# A nanobody against the Microcystis head-tail joining protein

A binder at this site must cover greasy, largely aromatic side chains while satisfying the acids and amides around them. Burying a hydrophobic surface is generally favorable, but burying a polar group without a partner is costly. The target is the head-tail joining protein from Microcystis, and the binder is a 124-residue nanobody. Nothing here rests on a binding measurement; every structure and effect is predicted.

Target sequence: MLNENLDTFLDLDHFAVTATLGNVAVKVIFDDTFAAFELGAEGRSITAFGKSSDLINVSHGDGIEVNGIDYVVVGVQPQGDGAFTLLILKQQ

Starting nanobody: QVQLVESGGGLVQTGDSLRLSCAASGRTSSINIMGWFRQAPGKERELVAAIQWSRGSTYYADFAKGRFTISRDNAKNMLYLRMSSLKPEDTAVYYCAAFVLLYTGDTSERKIYWGQGTQVTVSS

Computed backbone of the complex, before any changes:
Amino acid sequence: MLNENLDTFLDLDHFAVTATLGNVAVKVIFDDTFAAFELGAEGRSITAFGKSSDLINVSHGDGIEVNGIDYVVVGVQPQGDGAFTLLILKQQ
Amino acid sequence: QVQLVESGGGLVQTGDSLRLSCAASGRTSSINIMGWFRQAPGKERELVAAIQWSRGSTYYADFAKGRFTISRDNAKNMLYLRMSSLKPEDTAVYYCAAFVLLYTGDTSERKIYWGQGTQVTVSS
């Protein structure tokens, strides 16, 4: 099986947008949807998905700018394999 | 937890068009990106096209640009690939894939679900 297929999804610059963390530009897949309903129908789930190496210093409360809009990081969820990290965002 | 079923493959002539369909079922609300991959005999599976499910942003491999169109119908949980100007080198098994991010509050998991594949054969 081609595990590199997932990396191919993230190497596709067309989905990745440039986000700004503190003054550092990183590539992330940005999504604004009602994914990840644990038990409620409340709120949107705004996410940025990227390489862990690019997101290693990100913490809860940090600011991130995507497409000219400021967000705050409210969740940092590394994947089990350690290669990718999902950021849960809230618009300021 | 996501099941994918492809259809629409077959034997066609060089220059023909063909439309592949993929029906997604199960926990489809978790789908983040869907795509089409293909694998020809003796070659590695390669990405053909992908679409971000919620936003509709698309990506195409270089060989697909201008000839193939990926689209989706979120209401029906359907993914499509319209292929035109088909060539013998497009002969392959075409697979539907769904990239899913699952999270429960403090952890997340990614999975890729694959369909069974549909054969496309392009004769000269």
């Amino acid at each position: 099986m081609l595990n590199e297929n997932l990396d191919t999804f993230l190497d596709l610059d067309h989905f990745a947008v440039t986000a700004t963390l503190g003054n550092v530009a990183v590539k992330v897949i940005f999504d604004d949807t009602f994914a990840a309903f644990e038990l409620g129908a409340e709120g949107r789930s705004i996410t940025a998905f990227g390489k862990s190496s690019d997101l290693i210093n990100v913490s809860h409360g940090d600011g991130i700018e995507v497409n000219g809009i400021d967000y705050v990081v409210v969740g940092v969820q590394p994947q089990g394999d350690g290669a990718f990290t999902l950021l849960i965002l809230k618009q300021q | 937890q996501v099941q994918l079923v492809e259809s629409g493959g077959g034997l066609v002539q060089t220059g023909d068009s063909l439309r592949l369909s993929c029906a997604a079922s199960g926990r489809t609300s978790s789908i983040n990106i869907m795509g089409w991959f293909r694998q020809a005999p003796g070659k590695e599976r390669e990405l053909v096209a992908a679409i971000q499910w919620s936003r509709g942003s698309t990506y195409y491999a270089d060989f697909a640009k201008g000839r193939f169109t990926i689209s989706r119908d979120n209401a029906k949980n359907m993914l499509y690939l319209r292929m035109s100007s088909l060539k013998p080198e497009d002969t392959a098994v075409y697979y539907c894939a769904a990239f899913v991010l699952l999270y429960t509050g403090d952890t997340s998991e990614r999975k890729i679900y694959w369909g069974q594949g549909t054969q496309v054969t392009v004769s000269s």

Residues are numbered sequentially along each chain, without an antibody numbering scheme. The nanobody's three variable loops are CDR1, CDR2 and CDR3. Each step alters the reference, meaning the best design so far, which is initially the starting nanobody.

## The aromatic surface and its polar rim

Step 1 changes serine 57 to valine in CDR2, and phenylalanine 99 and leucine 101 to tyrosine in CDR3. Ser57 rests against target Phe15, Phe99 against target Leu6, Phe9 and Phe49, and Leu101 against target Phe49. Relative to the reference, the trio makes the predicted interaction weaker. No reliable pose emerges, so the contacts cannot explain the loss.

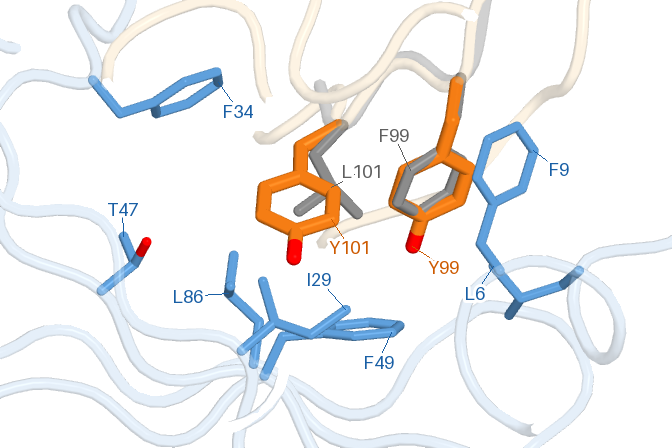
Leucine 101 and phenylalanine 99 to tyrosine near target Leu6, Phe9 and Phe49, with old side chains gray, new ones orange and target residues blue. The close-ups each come from a single predicted structure, whose polar contacts are dashed; the text follows the consensus of the predictions, so the two can differ.

Step 2 changes isoleucine 33 to leucine, arginine 55 to threonine and serine 108 to arginine. Ile33, in CDR1, contacts target Phe9 and Phe15; Arg55 lies against target Phe30; and Ser108 hydrogen-bonds to target Gln79 and the backbone of Gln77. This variant is predicted to bind much more loosely. Its placement is uncertain, and with three contact sites altered, no single substitution can be blamed.

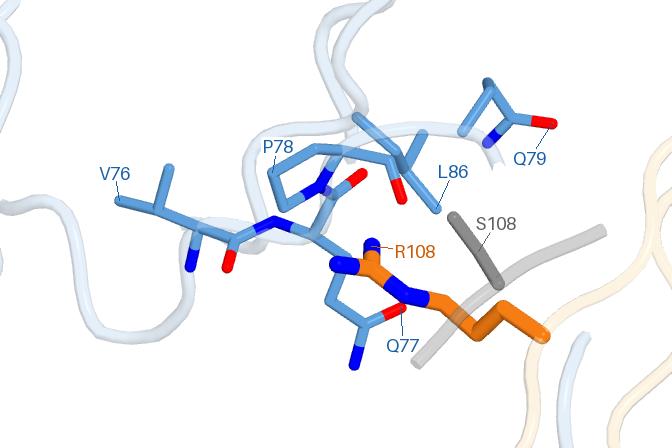
Serine 108 to arginine, overlaid on the earlier pose near target Gln77, Pro78 and Gln79.

Step 3 changes isoleucine 33, which touches target Phe9 and Phe15, to proline, and threonine 58, which only grazes target His14 and Phe15, to aspartate. With both applied, contact with the target should weaken. There is no dependable pose to inspect. Proline may distort CDR1, or the new charge may be unwelcome near a hydrophobic surface.

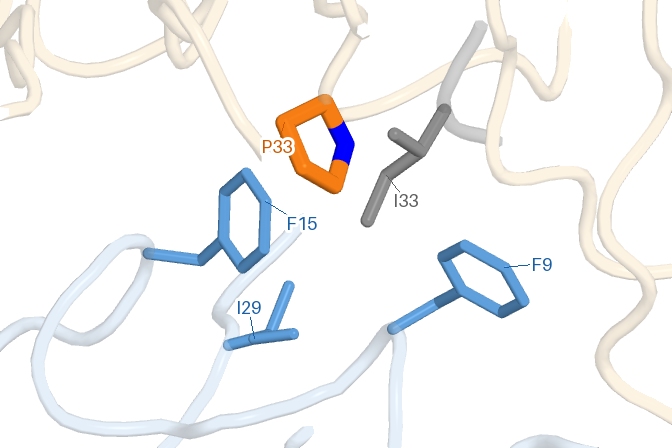
Isoleucine 33 to proline near target Phe9, Phe15 and Ile29.

Step 4 changes glutamine 52 to asparagine. This CDR2 residue lies against target Phe15 and hydrogen-bonds to the backbone of target Phe30. The variant's affinity is estimated to be far lower than that of the reference, and the complex cannot be modelled with confidence. Asparagine keeps the amide but is one methylene shorter, so it probably cannot both cover the ring and reach the backbone.

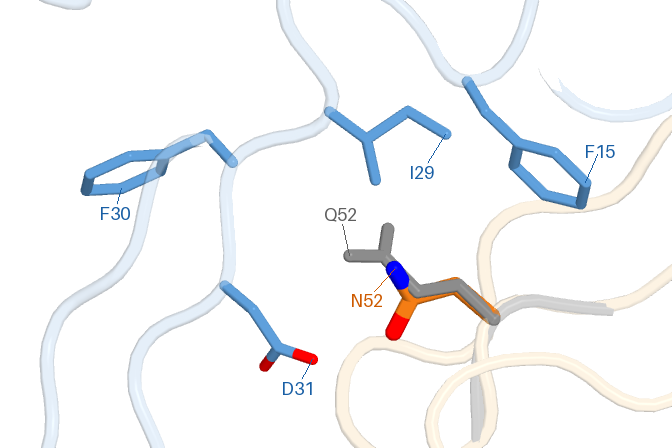
Glutamine 52 to asparagine, overlaid on the earlier pose near target Phe15, Phe30 and Asp31.

Step 5 changes glutamine 52 to aspartate, phenylalanine 99 to lysine and serine 108 to alanine. The old residues touch, respectively, target Phe15 and Phe30; Leu6, Phe9 and Phe49; and Gln77 and Gln79. The predicted verdict is much worse, again without a trustworthy pose. Plausible, inseparable causes include a short acid near target Asp31, a charge among hydrophobic residues and the loss of a hydrogen-bonding hydroxyl.

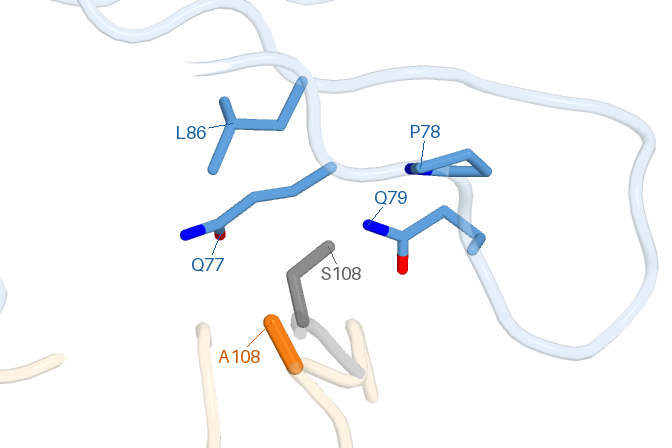
Serine 108 to alanine, overlaid on the earlier pose near target Gln77 and Gln79.

Step 6 changes glycine 105, whose backbone hydrogen-bonds to target Gln77, to threonine. The modelled interaction is neither stronger nor weaker, and the reference stays. Thr105 only brushes that glutamine, while binder Ile112 trades target Leu6 for Glu4. The backbone hydrogen bond therefore appears dispensable.

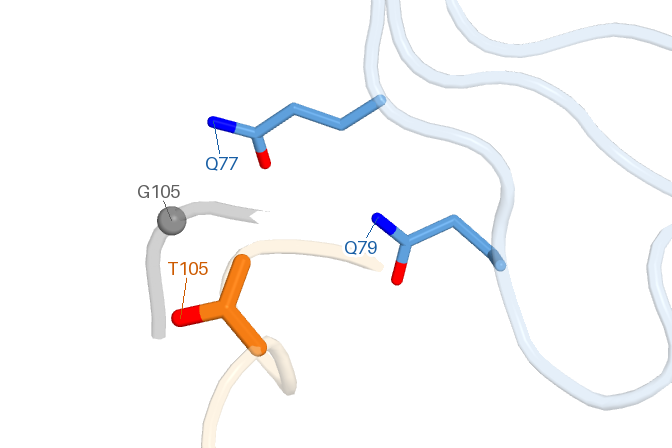
Glycine 105 to threonine near target Gln77 and Gln79, with the old binder overlaid on the new pose.

Step 7 combines isoleucine 33 to proline with glutamine 52 to asparagine. Both old residues contact target Phe15, with Ile33 also reaching target Phe9 and Gln52 the backbone of target Phe30. The pair is expected to bind much more loosely and yields no credible pose. Asn52 alone causes a large predicted loss, so the proline's share is unclear.

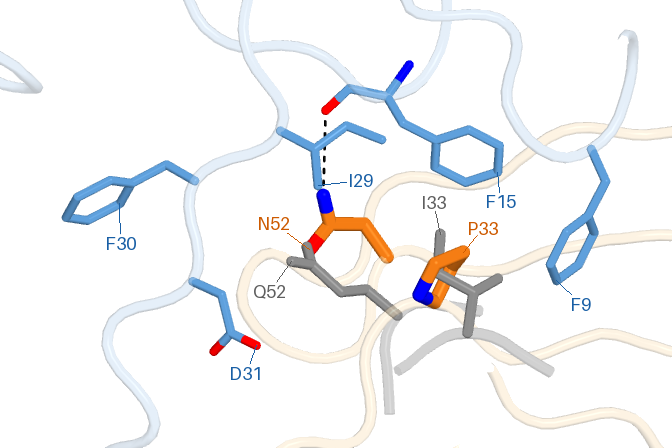
Isoleucine 33 to proline and glutamine 52 to asparagine near target Phe9, Phe15 and Phe30.

## CDR3 and the target strands

Step 8 changes phenylalanine 99 to tyrosine, glycine 105 to arginine and lysine 111 to asparagine. Phe99 contacts target Leu6, Phe9 and Phe49, Gly105 bonds to target Gln77, and Lys111 has no steady partner. With these applied, contact should strengthen, and the variant becomes the reference.

The pose shifts. Tyr99 keeps the same hydrophobic partners and Arg105 scarcely meets target Gln77, but Asn111 hydrogen-bonds to target Gln79 and the backbone of Gly80. The backbone of binder Leu102 also bonds to that Gln79, and Ile112 meets target Glu4. In exchange, binder Arg55, Tyr103 and Ser108 lose contacts with target Phe30, Ser45 and Gln79, respectively. The new hydrogen bonds may explain the gain, although no substitution is isolated.

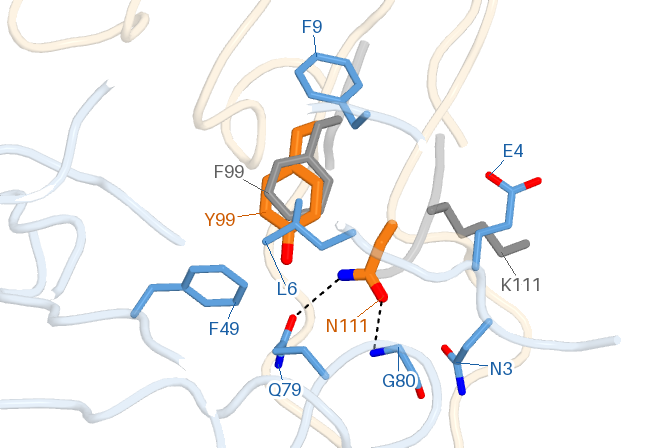
Phenylalanine 99 to tyrosine and lysine 111 to asparagine near target Phe9, Phe49, Gln79 and Gly80.

Step 9 changes tyrosine 99, seated against target Leu6, Phe9 and Phe49, to glycine. Affinity is estimated to be far lower than that of the reference. Gly99 holds no steady contact, the pose moves, and binder Ala97 and Ile112 lose target Phe9 and Glu4, respectively. The ring probably fills a hydrophobic space and steadies its neighbors.

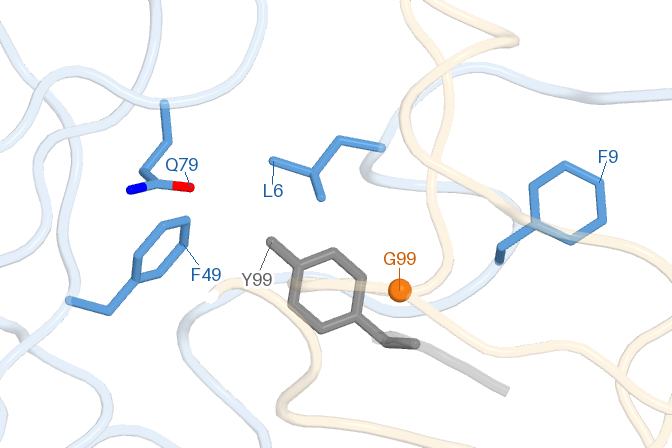
Tyrosine 99 to glycine near target Leu6, Phe9 and Phe49.

Step 10 changes glutamate 109, which has no lasting target contact, to aspartate. The prediction is no real difference, so Glu109 stays. Asp109 likewise finds no partner, as expected of a position outside the interface. Binder Ile112 loses its packing against target Glu4 at no evident cost.

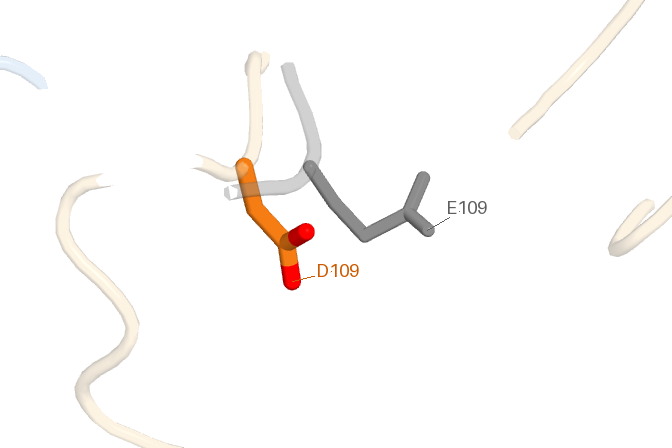
Glutamate 109 to aspartate, with no target residue close enough to draw.

Step 11 changes glutamine 52 to asparagine, serine 108 to glycine and arginine 110 to tryptophan. Gln52 still spans target Phe15 and Phe30, Ser108 now lacks a steady partner, and Arg110 forms a salt bridge with target Glu4. The set makes the predicted interaction much weaker and leaves the pose unresolved. Tryptophan cannot form the salt bridge, but the shortened residue 52 could account for the loss by itself.

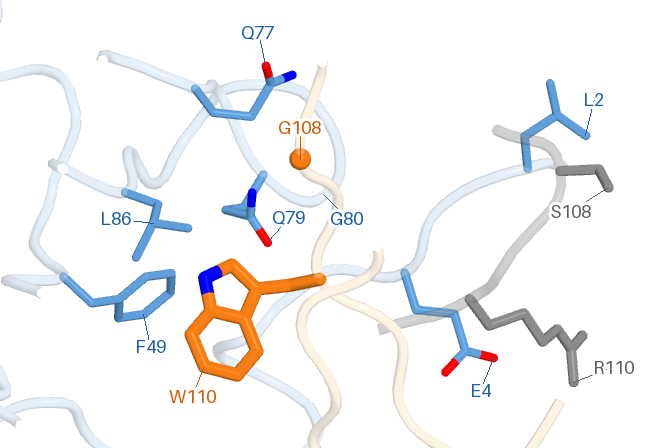
Arginine 110 to tryptophan and serine 108 to glycine, overlaid on the earlier pose near target Glu4, Gln77 and Gln79.

## CDR2 beside target His14 and Phe15

Step 12 changes tyrosine 59, which lies against target His14 and Phe15, to glutamate. The variant is predicted to bind more loosely. Glu59 touches both residues and even adds a hydrogen bond to the histidine. That bond probably does not repay the loss of a ring and the cost of partly burying a charge.

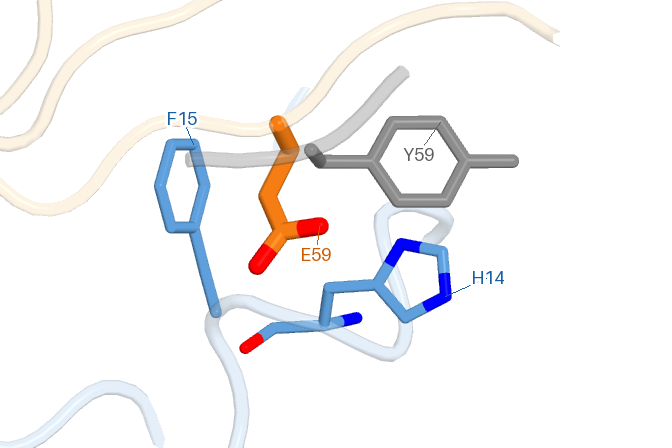
Tyrosine 59 to glutamate beside target His14 and Phe15.

Step 13 changes threonine 58, in glancing contact with target Phe15, to phenylalanine. Binding should persist essentially unchanged, and the reference is retained. Phe58 is just as marginal a contact, suggesting that this position is poorly placed to use a larger hydrophobic group.

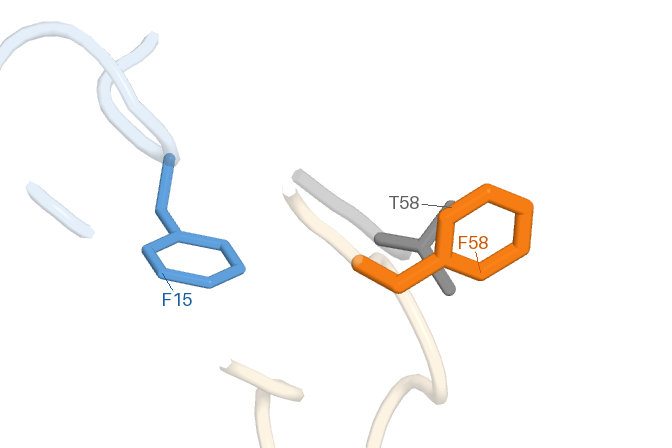
Threonine 58 to phenylalanine near target Phe15.

Step 14 changes tyrosine 59, the partner of target His14 and Phe15, to isoleucine. Estimated affinity is lower than that of the reference. Ile59 keeps both contacts; elsewhere, binder Arg27 and Ser29 gain polar links to target Glu38, and Ile112 loses its packing against target Glu4. Since both an acid and an aliphatic residue fall short, position 59 seems to favor a flat aromatic face.

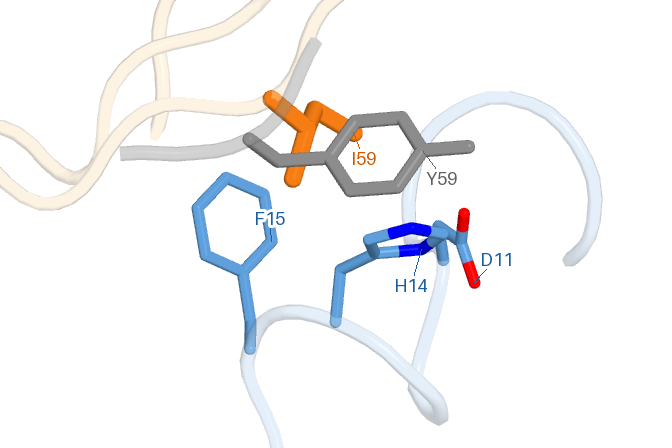
Tyrosine 59 to isoleucine near target Asp11, His14 and Phe15.

## Around target Phe9, Phe49 and Asp31

Step 15 changes alanine 97, at the base of CDR3 against target Phe9, to glycine. The predicted verdict is better, and this variant becomes the reference. Gly97 hardly touches the target ring, but Trp114 of the binder framework now packs against it. Removing a methyl group probably makes room for this broader aromatic contact.

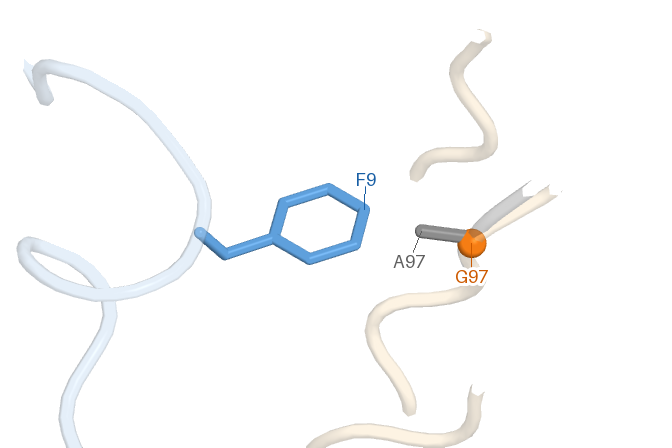
Alanine 97 to glycine beside target Phe9.

Step 16 changes serine 57 to valine and leucine 101 to tyrosine. Ser57 touches target Phe15, and Leu101 now touches target Phe49 and Leu86. The pair makes the modelled interaction stronger, and both are carried forward. The new residues keep the same partners and may cover them more fully, though their contributions are not separated. Binder Gln52 gains a hydrogen bond to target Asp31 as Arg55 moves off it.

Both substitutions, together with Tyr99, belong to the unfavorable set of step 1. The background now differs at binder positions 97, 105 and 111, so their value apparently depends on context.

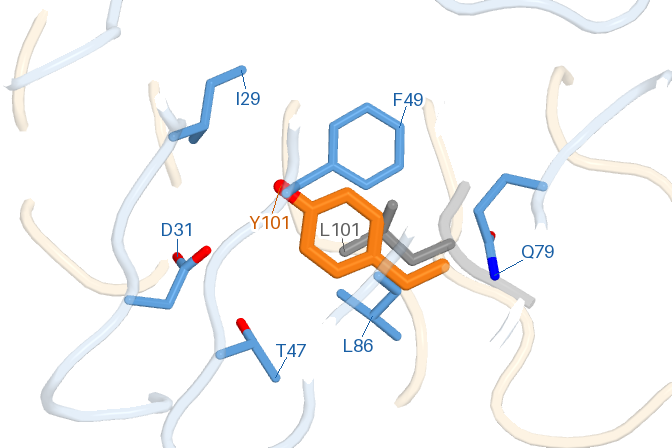
Leucine 101 to tyrosine near target Thr47, Phe49 and Leu86.

Step 17 changes serine 54 to arginine, alanine 98 to glycine and isoleucine 112 to tyrosine. Ser54 hydrogen-bonds to target Asp31 and touches Phe34, Ala98 skims target Phe9, and Ile112 contacts target Glu4 and Phe9. This variant is predicted to bind more loosely.

In a shifted pose, Arg54 lies against target Asp31 but bonds instead to the backbone of target Gly43 and Ser45. Gly98 remains marginal, Tyr112 moves to target Leu6, and binder Arg110 loses its salt bridge to target Glu4. New contacts with target Glu42 and Leu2 apparently fail to compensate, but no one substitution can be held responsible.

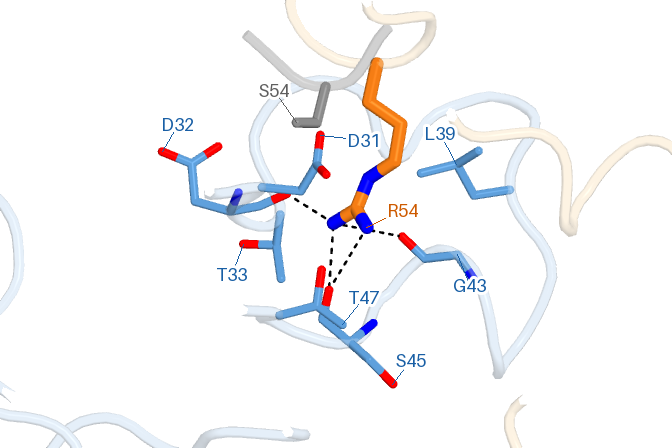
Serine 54 to arginine near target Asp31, Gly43 and Ser45.

## The resulting interface

The best design is that of step 16, carrying Val57, Gly97, Tyr99, Tyr101, Arg105 and Asn111. It is predicted to bind far better than the starting nanobody, and its modelled interface is moderately confident.

Final nanobody: QVQLVESGGGLVQTGDSLRLSCAASGRTSSINIMGWFRQAPGKERELVAAIQWSRGVTYYADFAKGRFTISRDNAKNMLYLRMSSLKPEDTAVYYCGAYVYLYTRDTSERNIYWGQGTQVTVSS

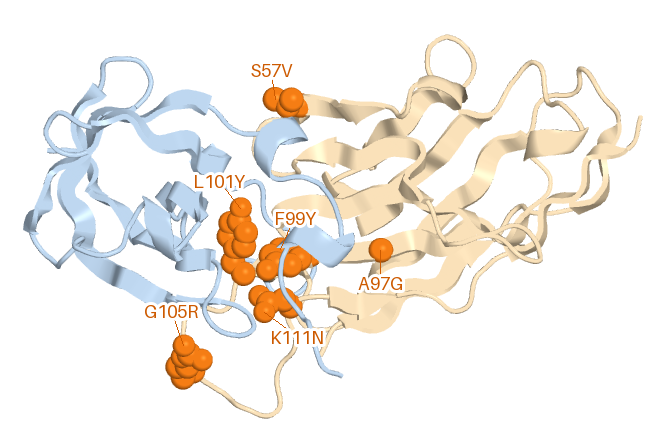
The final complex, with the target pale blue, the binder pale orange and side chains that differ from the start as orange spheres.

The predictions favor broad hydrophobic cover of target Phe9, Phe15 and Phe49. On the binder, this means aromatic rings at 59 and 99, with glycine at 97 apparently letting Trp114 reach target Phe9. Ile33, Val57, Tyr101 and Tyr103 complete the cover, although none is tested alone.

At the rim, the models favor polar groups of suitable reach: binder Gln52 for the backbone of target Phe30, Gln52 and Ser54 for target Asp31, Asn111 for target Gln79 and Gly80, and Arg110 for target Glu4. Of these, only Gln52 is tested alone. Binder positions 58, 105 and 109 tolerate the single substitutions tried. The predictions argue against shortening residue 52 or removing the ring at 59 or 99, even when the replacement offers an extra hydrogen bond.